# A nanobody against the RNA-binding protein KhpA

The most distinctive residue of this site is an arginine on an exposed loop, part of a Gly-Arg-Arg-Gly stretch that puts two positive charges side by side. The target is KhpA from Bacillaceae, a small RNA-binding protein; the chain shown may be one domain of it. Every structure and every verdict on binding here was computed by structure prediction, and none was measured.

Target, KhpA: MGQTIELVKTLVKALVEHPEEVHVTEQVQEREVRFRLTVHPEDIRHVIGRRGRTIQAIRTVVAAAMASPGMRIHLEVHQREGVEE

Starting nanobody: QVQLVESGGGLVQAGGSLRLSCAASGNIGIIIDAGWYRQTPGSQRELVATIDSYYNHPAGNTNYVDSVKGRFTISGDNAKNTVYLQMSSLKPEDTAVYYCNLEAYIFETAHFEPYWGQGTQVTVSS

A model of the two together, with the target as the first chain:
């Protein structure tokens, strides 16, 4: 499971203009893994992509890499409270 | 709740220009896709232009219906949650109610939500 968070980081960093601003945390529950992503505000759209296709593609690859039947994978983009600009 | 505010419509003579604006009020998250549609009475709503400037591509992707290609330009200002439609070389057949559509990513639910404007009338006289 910890190897999977590094895959998420690698994929996200490849898509953004500010890779140094990429932060990922992982929450594992009974049948769920939630990856909480924060990125530079200008990069949120690059991670999500048109109709969410980019973030869904990341989820698909990560799910395949986990090879954990029945495990639900969630990728969530978050921003801090009181977002400027 | 979130509301889209459309402006810039009105009456213009053929050959003229108008610039439509669509600004989101409230917290809509992040706009991912945007578009302009138009409708005349008795017809279904027609796609006019779409923009996907939030894709991982150096230039945004735009798409236009053939009848406006070369005359209309869609653009966006992500910082202001606003999308524009620059209309030039207007023709009487461009007369319609124009609607903007924004699709946004909602941080609280990690889901996409479509939003529609109320419409703004564009009338092109000969």
């Amino acid at each position: 499971m910890g190897q999977t968070i590094e895959l998420v980081k690698t994929l996200v960093k490849a898509l953004v203009e500010h890779p140094e601003e990429v932060h990922v945390t992982e929450q594992v529950q009974e049948r769920e893994v939630r990856f909480r992503l924060t990125v530079h505000p200008e990069d949120i759209r690059h991670v999500i992509g048109r109709r969410g296709r980019t973030i869904q593609a990341i989820r698909t690859v990560v799910a395949a890499a986990m090879a954990s039947p029945g495990m639900r994978i969630h990728l969530e983009v978050h921003q801090r409270e009181g977002v400027e600009e | 709740q979130v509301q889209l505010v459309e402006s810039g419509g009105g009456l213009v003579q053929a050959g003229g220009s108008l610039r439509l604006s669509c600004a989101a009020s409230g917290n809509i998250g992040i706009i991912i896709d945007a578009g302009w549609y138009r409708q005349t009475p008795g017809s279904q709503r027609e796609l006019v232009a779409t923009i996907d400037s939030y894709y991982n591509h150096p230039a945004g992707n735009t798409n236009y219906v053939d009848s406006v290609k070369g005359r209309f330009t869609i653009s966006g200002d992500n910082a202001k949650n606003t999308v524009y439609l620059q209309m030039s070389s207007l023709k009487p057949e461009d007369t319609a109610v124009y609607y903007c559509n924004l699709e946004a990513y909602i941080f609280e639910t990690a889901h996409f939500e479509p939003y529609w404007g109320q419409g703004t009338q564009v009338t092109v006289s000969s």

Numbering runs sequentially along each chain, so the nanobody numbers follow no antibody scheme.

The distinctive arginine is the target's R50. In the starting model, D33 in CDR1 formed a salt bridge with it and hydrogen-bonded to the backbone of R51. I30 and I32, also in CDR1, lay against helix residues I44, R45 and I48. CDR3 supplied two aromatic residues: Y105 contacted I48 and V77, and F107 covered I44, V77, H78 and Q79. A110 sat against E76, and F112 met I48 and G52. The mutations below were made on the running best, which at first was this starting design.

## Trial 1: D52E, Y55R, Y105W

The trio was predicted to impair binding, and the starting design stayed the running best. D52 in CDR2 had rested on R50, Y55 had no steady partner, and Y105 had contacted I48 and V77 while hydrogen-bonding to the V77 backbone. The model could not place the variant reliably, so its new contacts cannot be read. One possible reason is that tryptophan was too bulky for the space tyrosine had filled, but the three mutations were not separated.

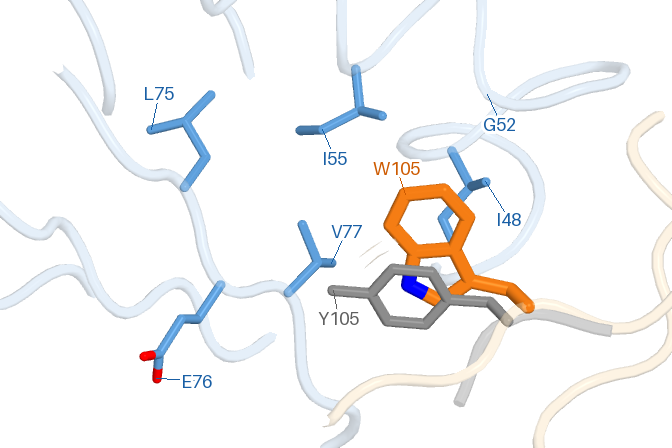
Close-up of Y105W near the target's I48, L75, E76 and V77, with the old side chain gray, the new one orange and the target's residues blue. Here and below, any dashes link polar atoms that lie close in one sampled model; the text counts only contacts that most of the models share.

## Trial 2: I32L, Y54L, Y105F, I106D

Predicted affinity fell, and the set was not carried forward. I32 had lain against R45, I48 and R50, Y54 had only grazed H46, and I106 had touched nothing steadily. Y105F removed the hydroxyl that had allowed a hydrogen bond to the V77 backbone, which may have contributed. No dependable pose emerged to show what replaced these contacts.

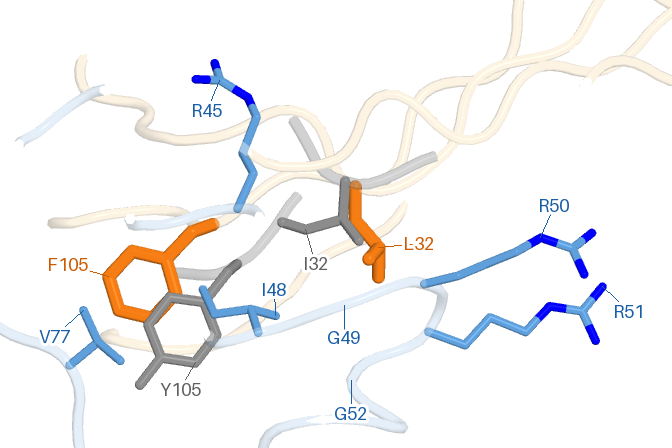
Close-up of I32L and Y105F, laid onto the earlier design's pose, near the target's R45, I48, R50 and V77.

## Trial 3: Y54L, Y105F, F107L

This variant was also inferior by the score, so the starting design remained the running best. F107 had spread over I44, V77, H78 and Q79 in CDR3. Leucine is greasy but lacks the flat aromatic ring, a plausible loss at this surface. Y54L and Y105F changed at the same time, and the uncertain pose leaves their shares unresolved.

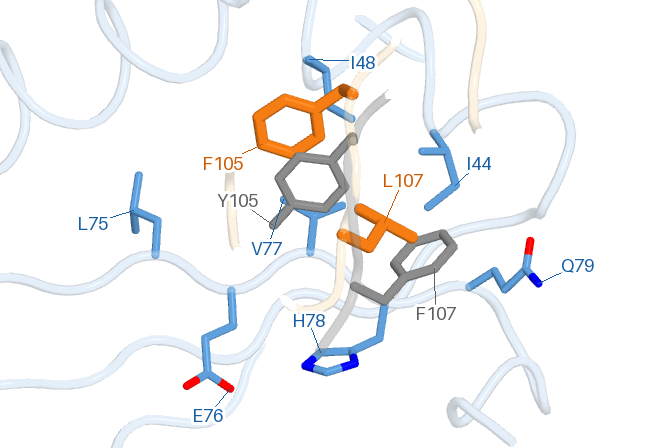
Close-up of Y105F and F107L near the target's I44, I48, V77, H78 and Q79.

## Trial 4: A110Q

This single mutation was predicted to improve binding, and it became the running best. A110 had offered only a small methyl group to E76. Q110 kept that contact and added a hydrogen bond to the backbone of V77, a role its polar amide suits and alanine cannot fill. Nearby, Y105 exchanged its hydrogen bond to the V77 backbone for one to R59, while F112 lost I48. The gain belongs to A110Q, though probably through the whole rearrangement.

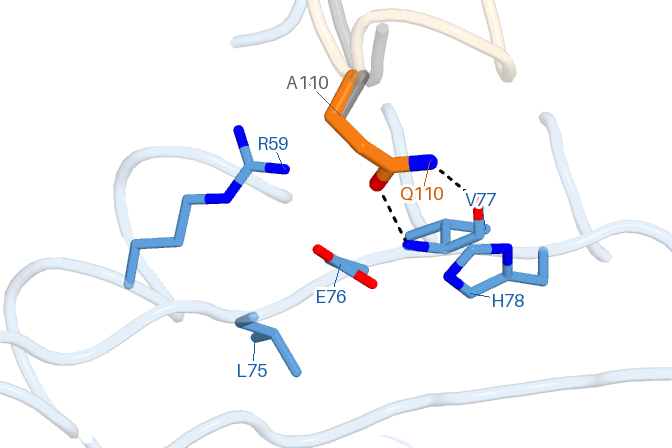
Close-up of A110Q near the target's R59, E76 and V77.

## Trial 5: I32R, S53Y, F107L, Q110R

The modelled interaction became far weaker, and A110Q was kept without these additions. I32 had contacted R45 and I48, S53 had rested on R45, and Q110 had just gained its hydrogen bond to the V77 backbone. I32R put a positive charge into a region already rich in arginine, so repulsion is a reasonable suspect. With four mutations and no trustworthy pose, it remains only that.

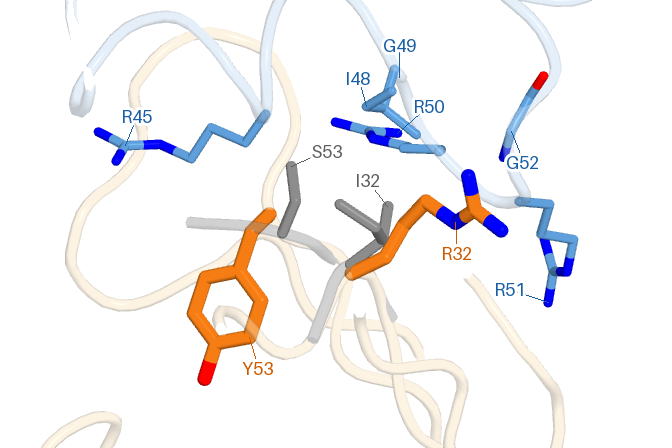
Close-up of I32R and S53Y, laid onto the earlier design's pose, near the target's R45, I48, R50 and R51.

## Trial 6: I28S, Y105F, F112A

The combination was superior by the score and became the running best. I28 and its serine replacement both lacked steady target contacts. Y105F gave up a hydrogen bond to R59 but met both I48 and V77, and Q110 now hydrogen-bonded to R59 instead. A112 kept F112's contact with R51. E103 also reached R51, including its backbone, while D33 lost its hydrogen bond there. The apolar ring of F105 probably suited I48 and V77, but the gain cannot be assigned to one mutation.

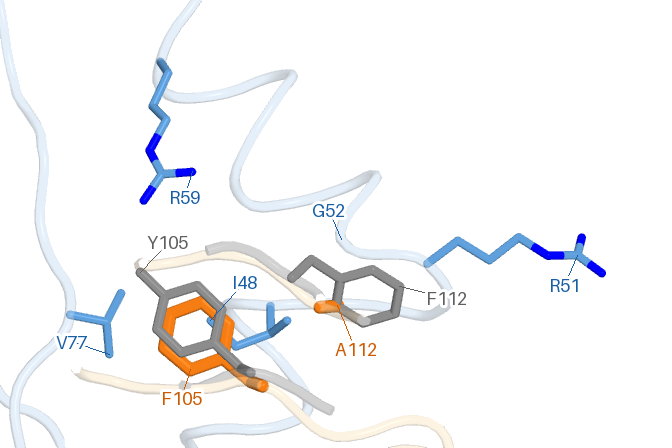
Close-up of Y105F and F112A near the target's I48, R51, R59 and V77.

## Trial 7: S53E, E103Y, Q110Y

Predicted affinity fell sharply, and the running best was unchanged. E103 had contacted R51 and its backbone, while Q110 had joined E76, V77 and R59 through several hydrogen bonds. E103Y removed a negative charge beside an arginine, which probably hurt. The variant had no reliable pose, and S53E and Q110Y may have mattered as well.

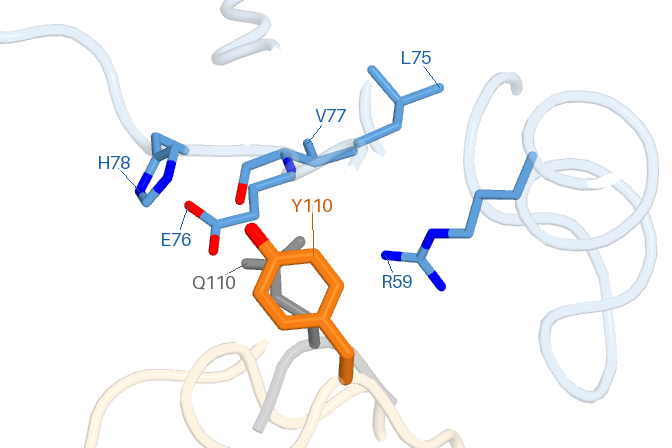
Close-up of Q110Y, laid onto the earlier design's pose, near the target's R59, E76 and V77.

## Trial 8: I32R, D33W, D52L

These mutations were predicted to impair binding severely, and none was kept. D33 and D52 had both formed salt bridges with R50. W33 instead lay over I48, G49 and R50, L52 moved to R45, and R32 found no steady partner. The binder shifted, and E103 picked up a salt bridge with R50. That did not make up the difference, perhaps because two acids had been lost and a positive charge added near the arginines.

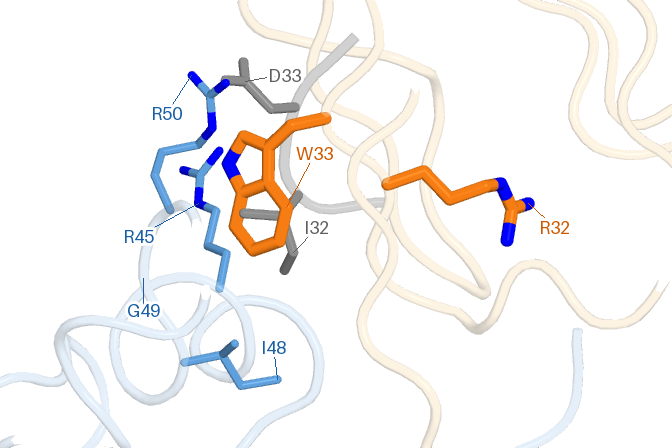
Close-up of I32R and D33W near the target's R45, I48, G49 and R50.

## Trial 9: D33V, F107T, Q110E

The score dropped by a large margin, leaving the running best in place. D33 had paired with R50, F107 had covered V77, H78 and Q79, and Q110 had bridged E76, V77 and R59. Valine cannot form a salt bridge, so losing that charge is one likely cost. The variant could not be placed with confidence, and the three effects stay entangled.

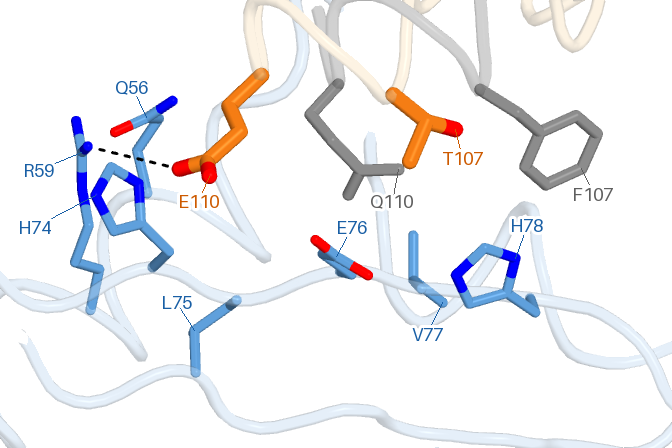
Close-up of F107T and Q110E near the target's R59, E76, V77, H78 and Q79.

## Trial 10: I32L, Y55L, N56K, A104I

Binding was predicted to improve, and all four mutations entered the running best. L32 kept I48 but gave up R45. L55 and I104 had no steady contacts, while K56 only skimmed E17 and H46. Unmutated Y54 gained G49 and R50, yet F105 lost V77. These mixed changes do not clearly explain the gain; K56's positive charge near E17 is at least compatible with it.

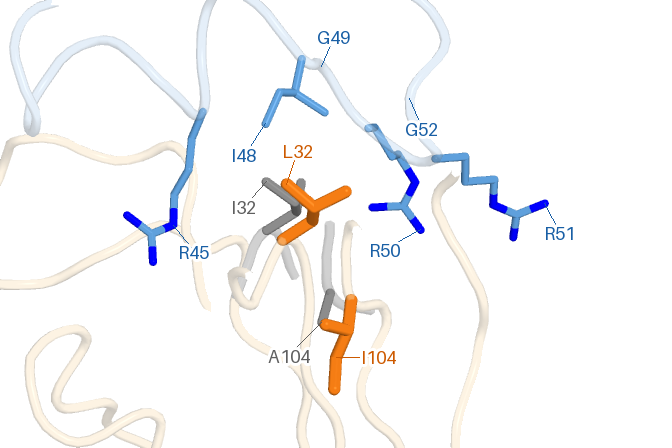
Close-up of I32L and A104I near the target's R45, I48, R50 and R51.

## Trial 11: N27Y, I30Q, F107G

This set ranked lower, so the running best stood. Q30 kept I44 and gained hydrogen bonds to R45 and the backbone of P41. G107, however, lost every contact F107 had made with I44, V77, H78 and Q79, and Q110 lost its hydrogen bonds to R59. Y27 gained nothing steady. The missing aromatic side chain probably outweighed Q30's polar contacts, although the mutations were not tested apart.

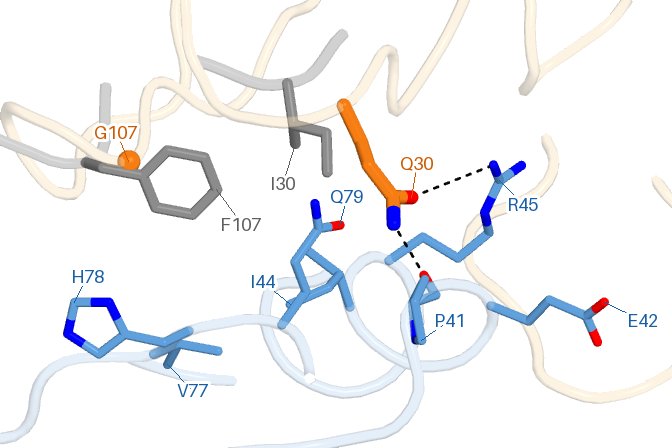
Close-up of I30Q and F107G near the target's P41, I44, R45, V77, H78 and Q79.

## Trial 12: E103R

Alone, this mutation was predicted to impair binding, and E103 was retained. The residue sits in CDR3 beside R51. R103 stayed against R51 but placed like charge next to it, and repulsion is the simplest inference. L32 gained R51 and D52 gained R50, while I30 lost I44; the extra contacts near the loop did not rescue the score.

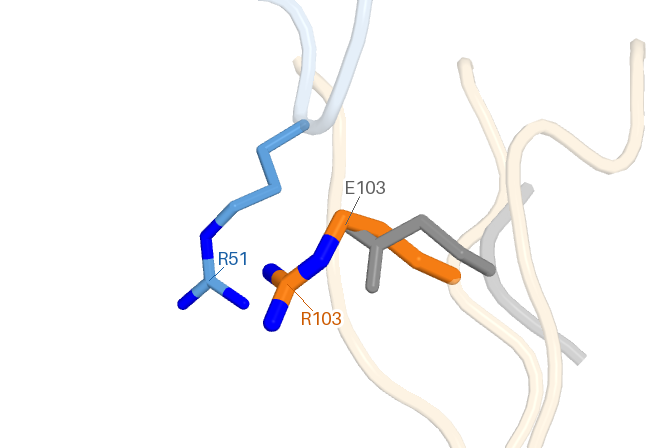
Close-up of E103R near the target's R51.

## Trial 13: I30V, S53N, Y54V

The modelled interaction got stronger, and the trio joined the running best. V30 made lighter contact than I30, and V54 lost Y54's contacts with R45, G49 and R50. N53, by contrast, kept R45 and hydrogen-bonded to the backbone of E42. The binder shifted, bringing D33 into a salt bridge with R45, L55 against I44 and K56 against E42. N53's polar amide may have helped, but the shift prevents a clean assignment.

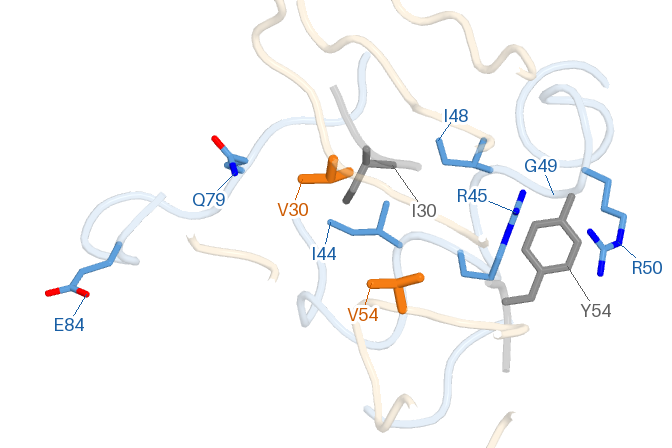
Close-up of I30V and Y54V near the target's I44, R45, G49, R50 and Q79.

## Trial 14: V30M, D33L, L55M

Predicted affinity declined, and the mutations were set aside. M30 gained firmer contact with I44 and R45, but L33 could no longer form D33's salt bridges with R45 and R50. M55 left P41 and I44. The pose moved too, costing N53's hydrogen bond to the E42 backbone and K56's salt bridge with E17. Loss of the acid at position 33 is a likely contributor, not a proven cause.

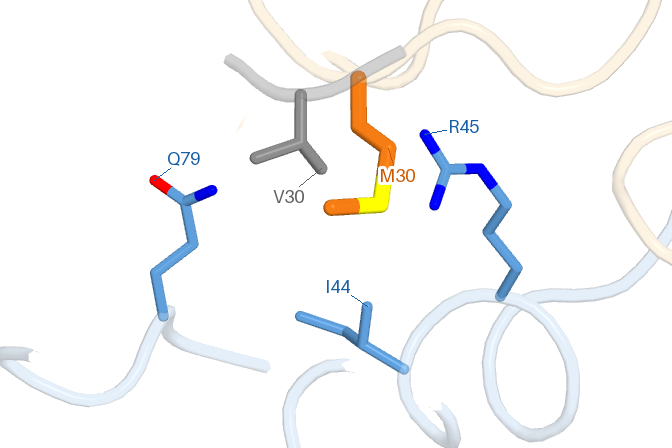
Close-up of V30M near the target's I44, R45 and Q79.

## Trial 15: V30L, L32I, L55V, F107W

The variant was far inferior by the score, and the running best held. L30 gained I44 and R45, and I32 exchanged R45 for R50. V55 lost P41 and I44, while W107 kept Q79 and gained I44 but lost V77 and H78. As the pose shifted, D33's salt bridge with R45 and N53's hydrogen bond also disappeared. The larger ring of tryptophan may have fitted poorly, though four mutations share the result.

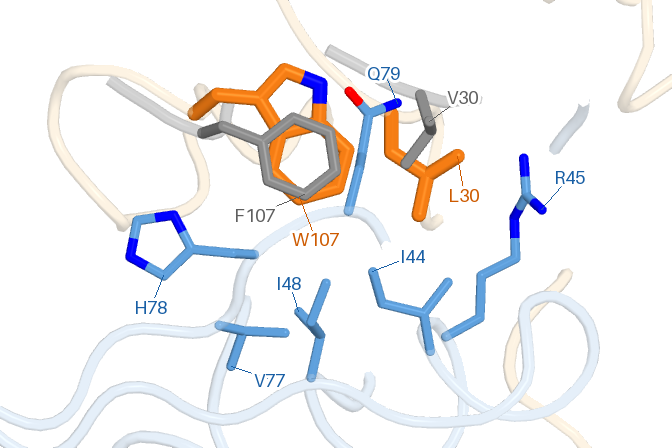
Close-up of V30L and F107W near the target's I44, R45, V77, H78 and Q79.

## Trial 16: D52P, N53F, K56D

Binding was predicted to weaken, and nothing was carried forward. F53 lost N53's hydrogen bond to the E42 backbone, and P52 made no steady contact. K56 had paired with E17 and rested on E42; D56 merely grazed T54. Reversing the charge near two target acids probably hurt, but the other mutations and a shifted pose blur its share.

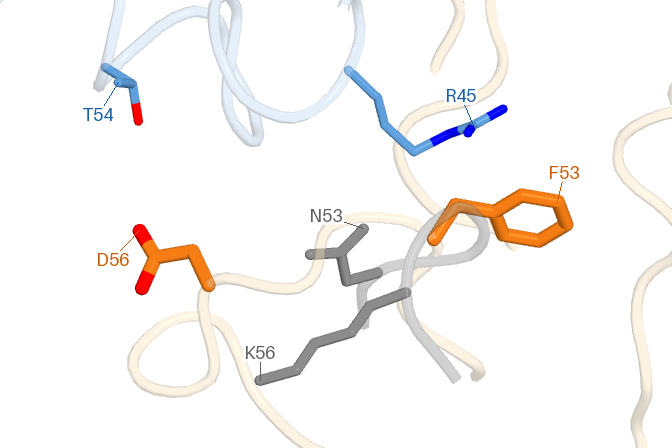
Close-up of N53F and K56D, with the old binder laid onto the new pose, near the target's R45 and T54.

## Trial 17: D52E, N53A, L55D

This combination caused a large predicted loss, and the running best was again retained. E52 gained a salt bridge with R50, yet A53 lost the hydrogen bond to the E42 backbone, and D55 traded P41 and I44 for slight contact with H46. K56 also lost E17 and E42 as the pose moved. A charged side chain was probably a poor substitute for leucine near I44, but the cause was not isolated.

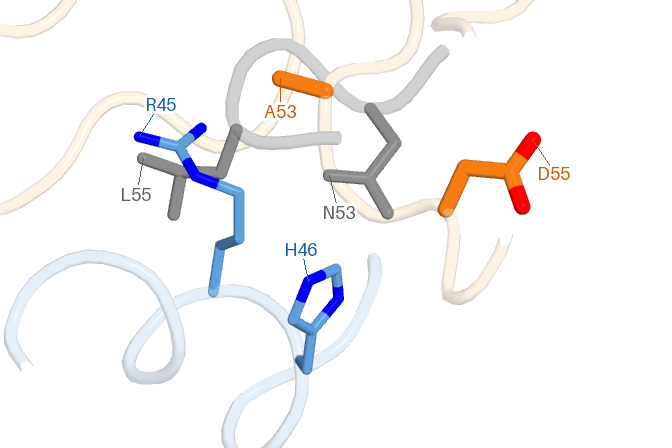
Close-up of N53A and L55D, with the old binder laid onto the new pose, near the target's R45 and H46.

## The final design

The overall best was the design reached in trial 13, predicted to bind far better than the starting nanobody, with a confidently modelled interface.

Final nanobody: QVQLVESGGGLVQAGGSLRLSCAASGNSGVILDAGWYRQTPGSQRELVATIDNVLKHPAGNTNYVDSVKGRFTISGDNAKNTVYLQMSSLKPEDTAVYYCNLEIFIFETQHAEPYWGQGTQVTVSS

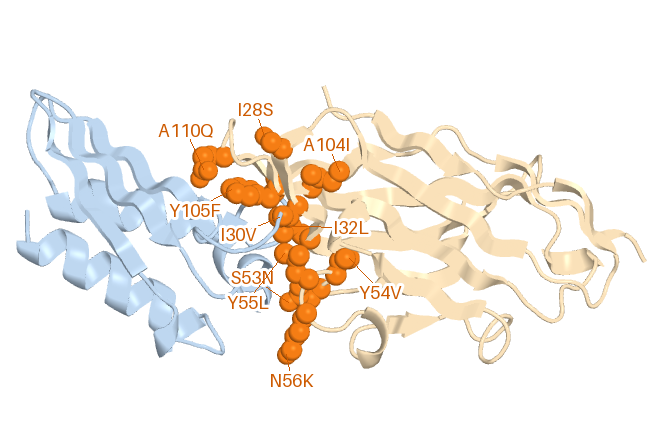
The whole final complex, with the target pale blue, the binder pale orange and the side chains that differ from the start shown as orange spheres.

## What this target wants from a binder

The predictions favor acids facing the arginines. D33 paired with R45 and R50, and every replacement tried there sat in a losing set. E103 met R45, R50 and R51; E103R, tested alone, supports keeping an acid there. New positive charge in this region is best avoided.

Along the strand, the predictions favor aromatic side chains at 105 and 107. F105 suited I48 and V77, although Y105F also appeared in losing sets. At 107, leucine, threonine, glycine and tryptophan all appeared only in losing sets. Q110 has the firmest support, since A110Q improved the score alone; its amide served V77 and R59.

Around the helix, the favored pattern is a medium-sized aliphatic at 32, leucine at 55 against P41 and I44, asparagine at 53 for the E42 backbone, and lysine at 56 near E17 and E42. These four rest on combined mutations, so they are weaker lessons. Position 30 adds a caution: methionine and leucine made more contact there than valine, yet their sets lost. More contact at one residue did not ensure a better predicted complex.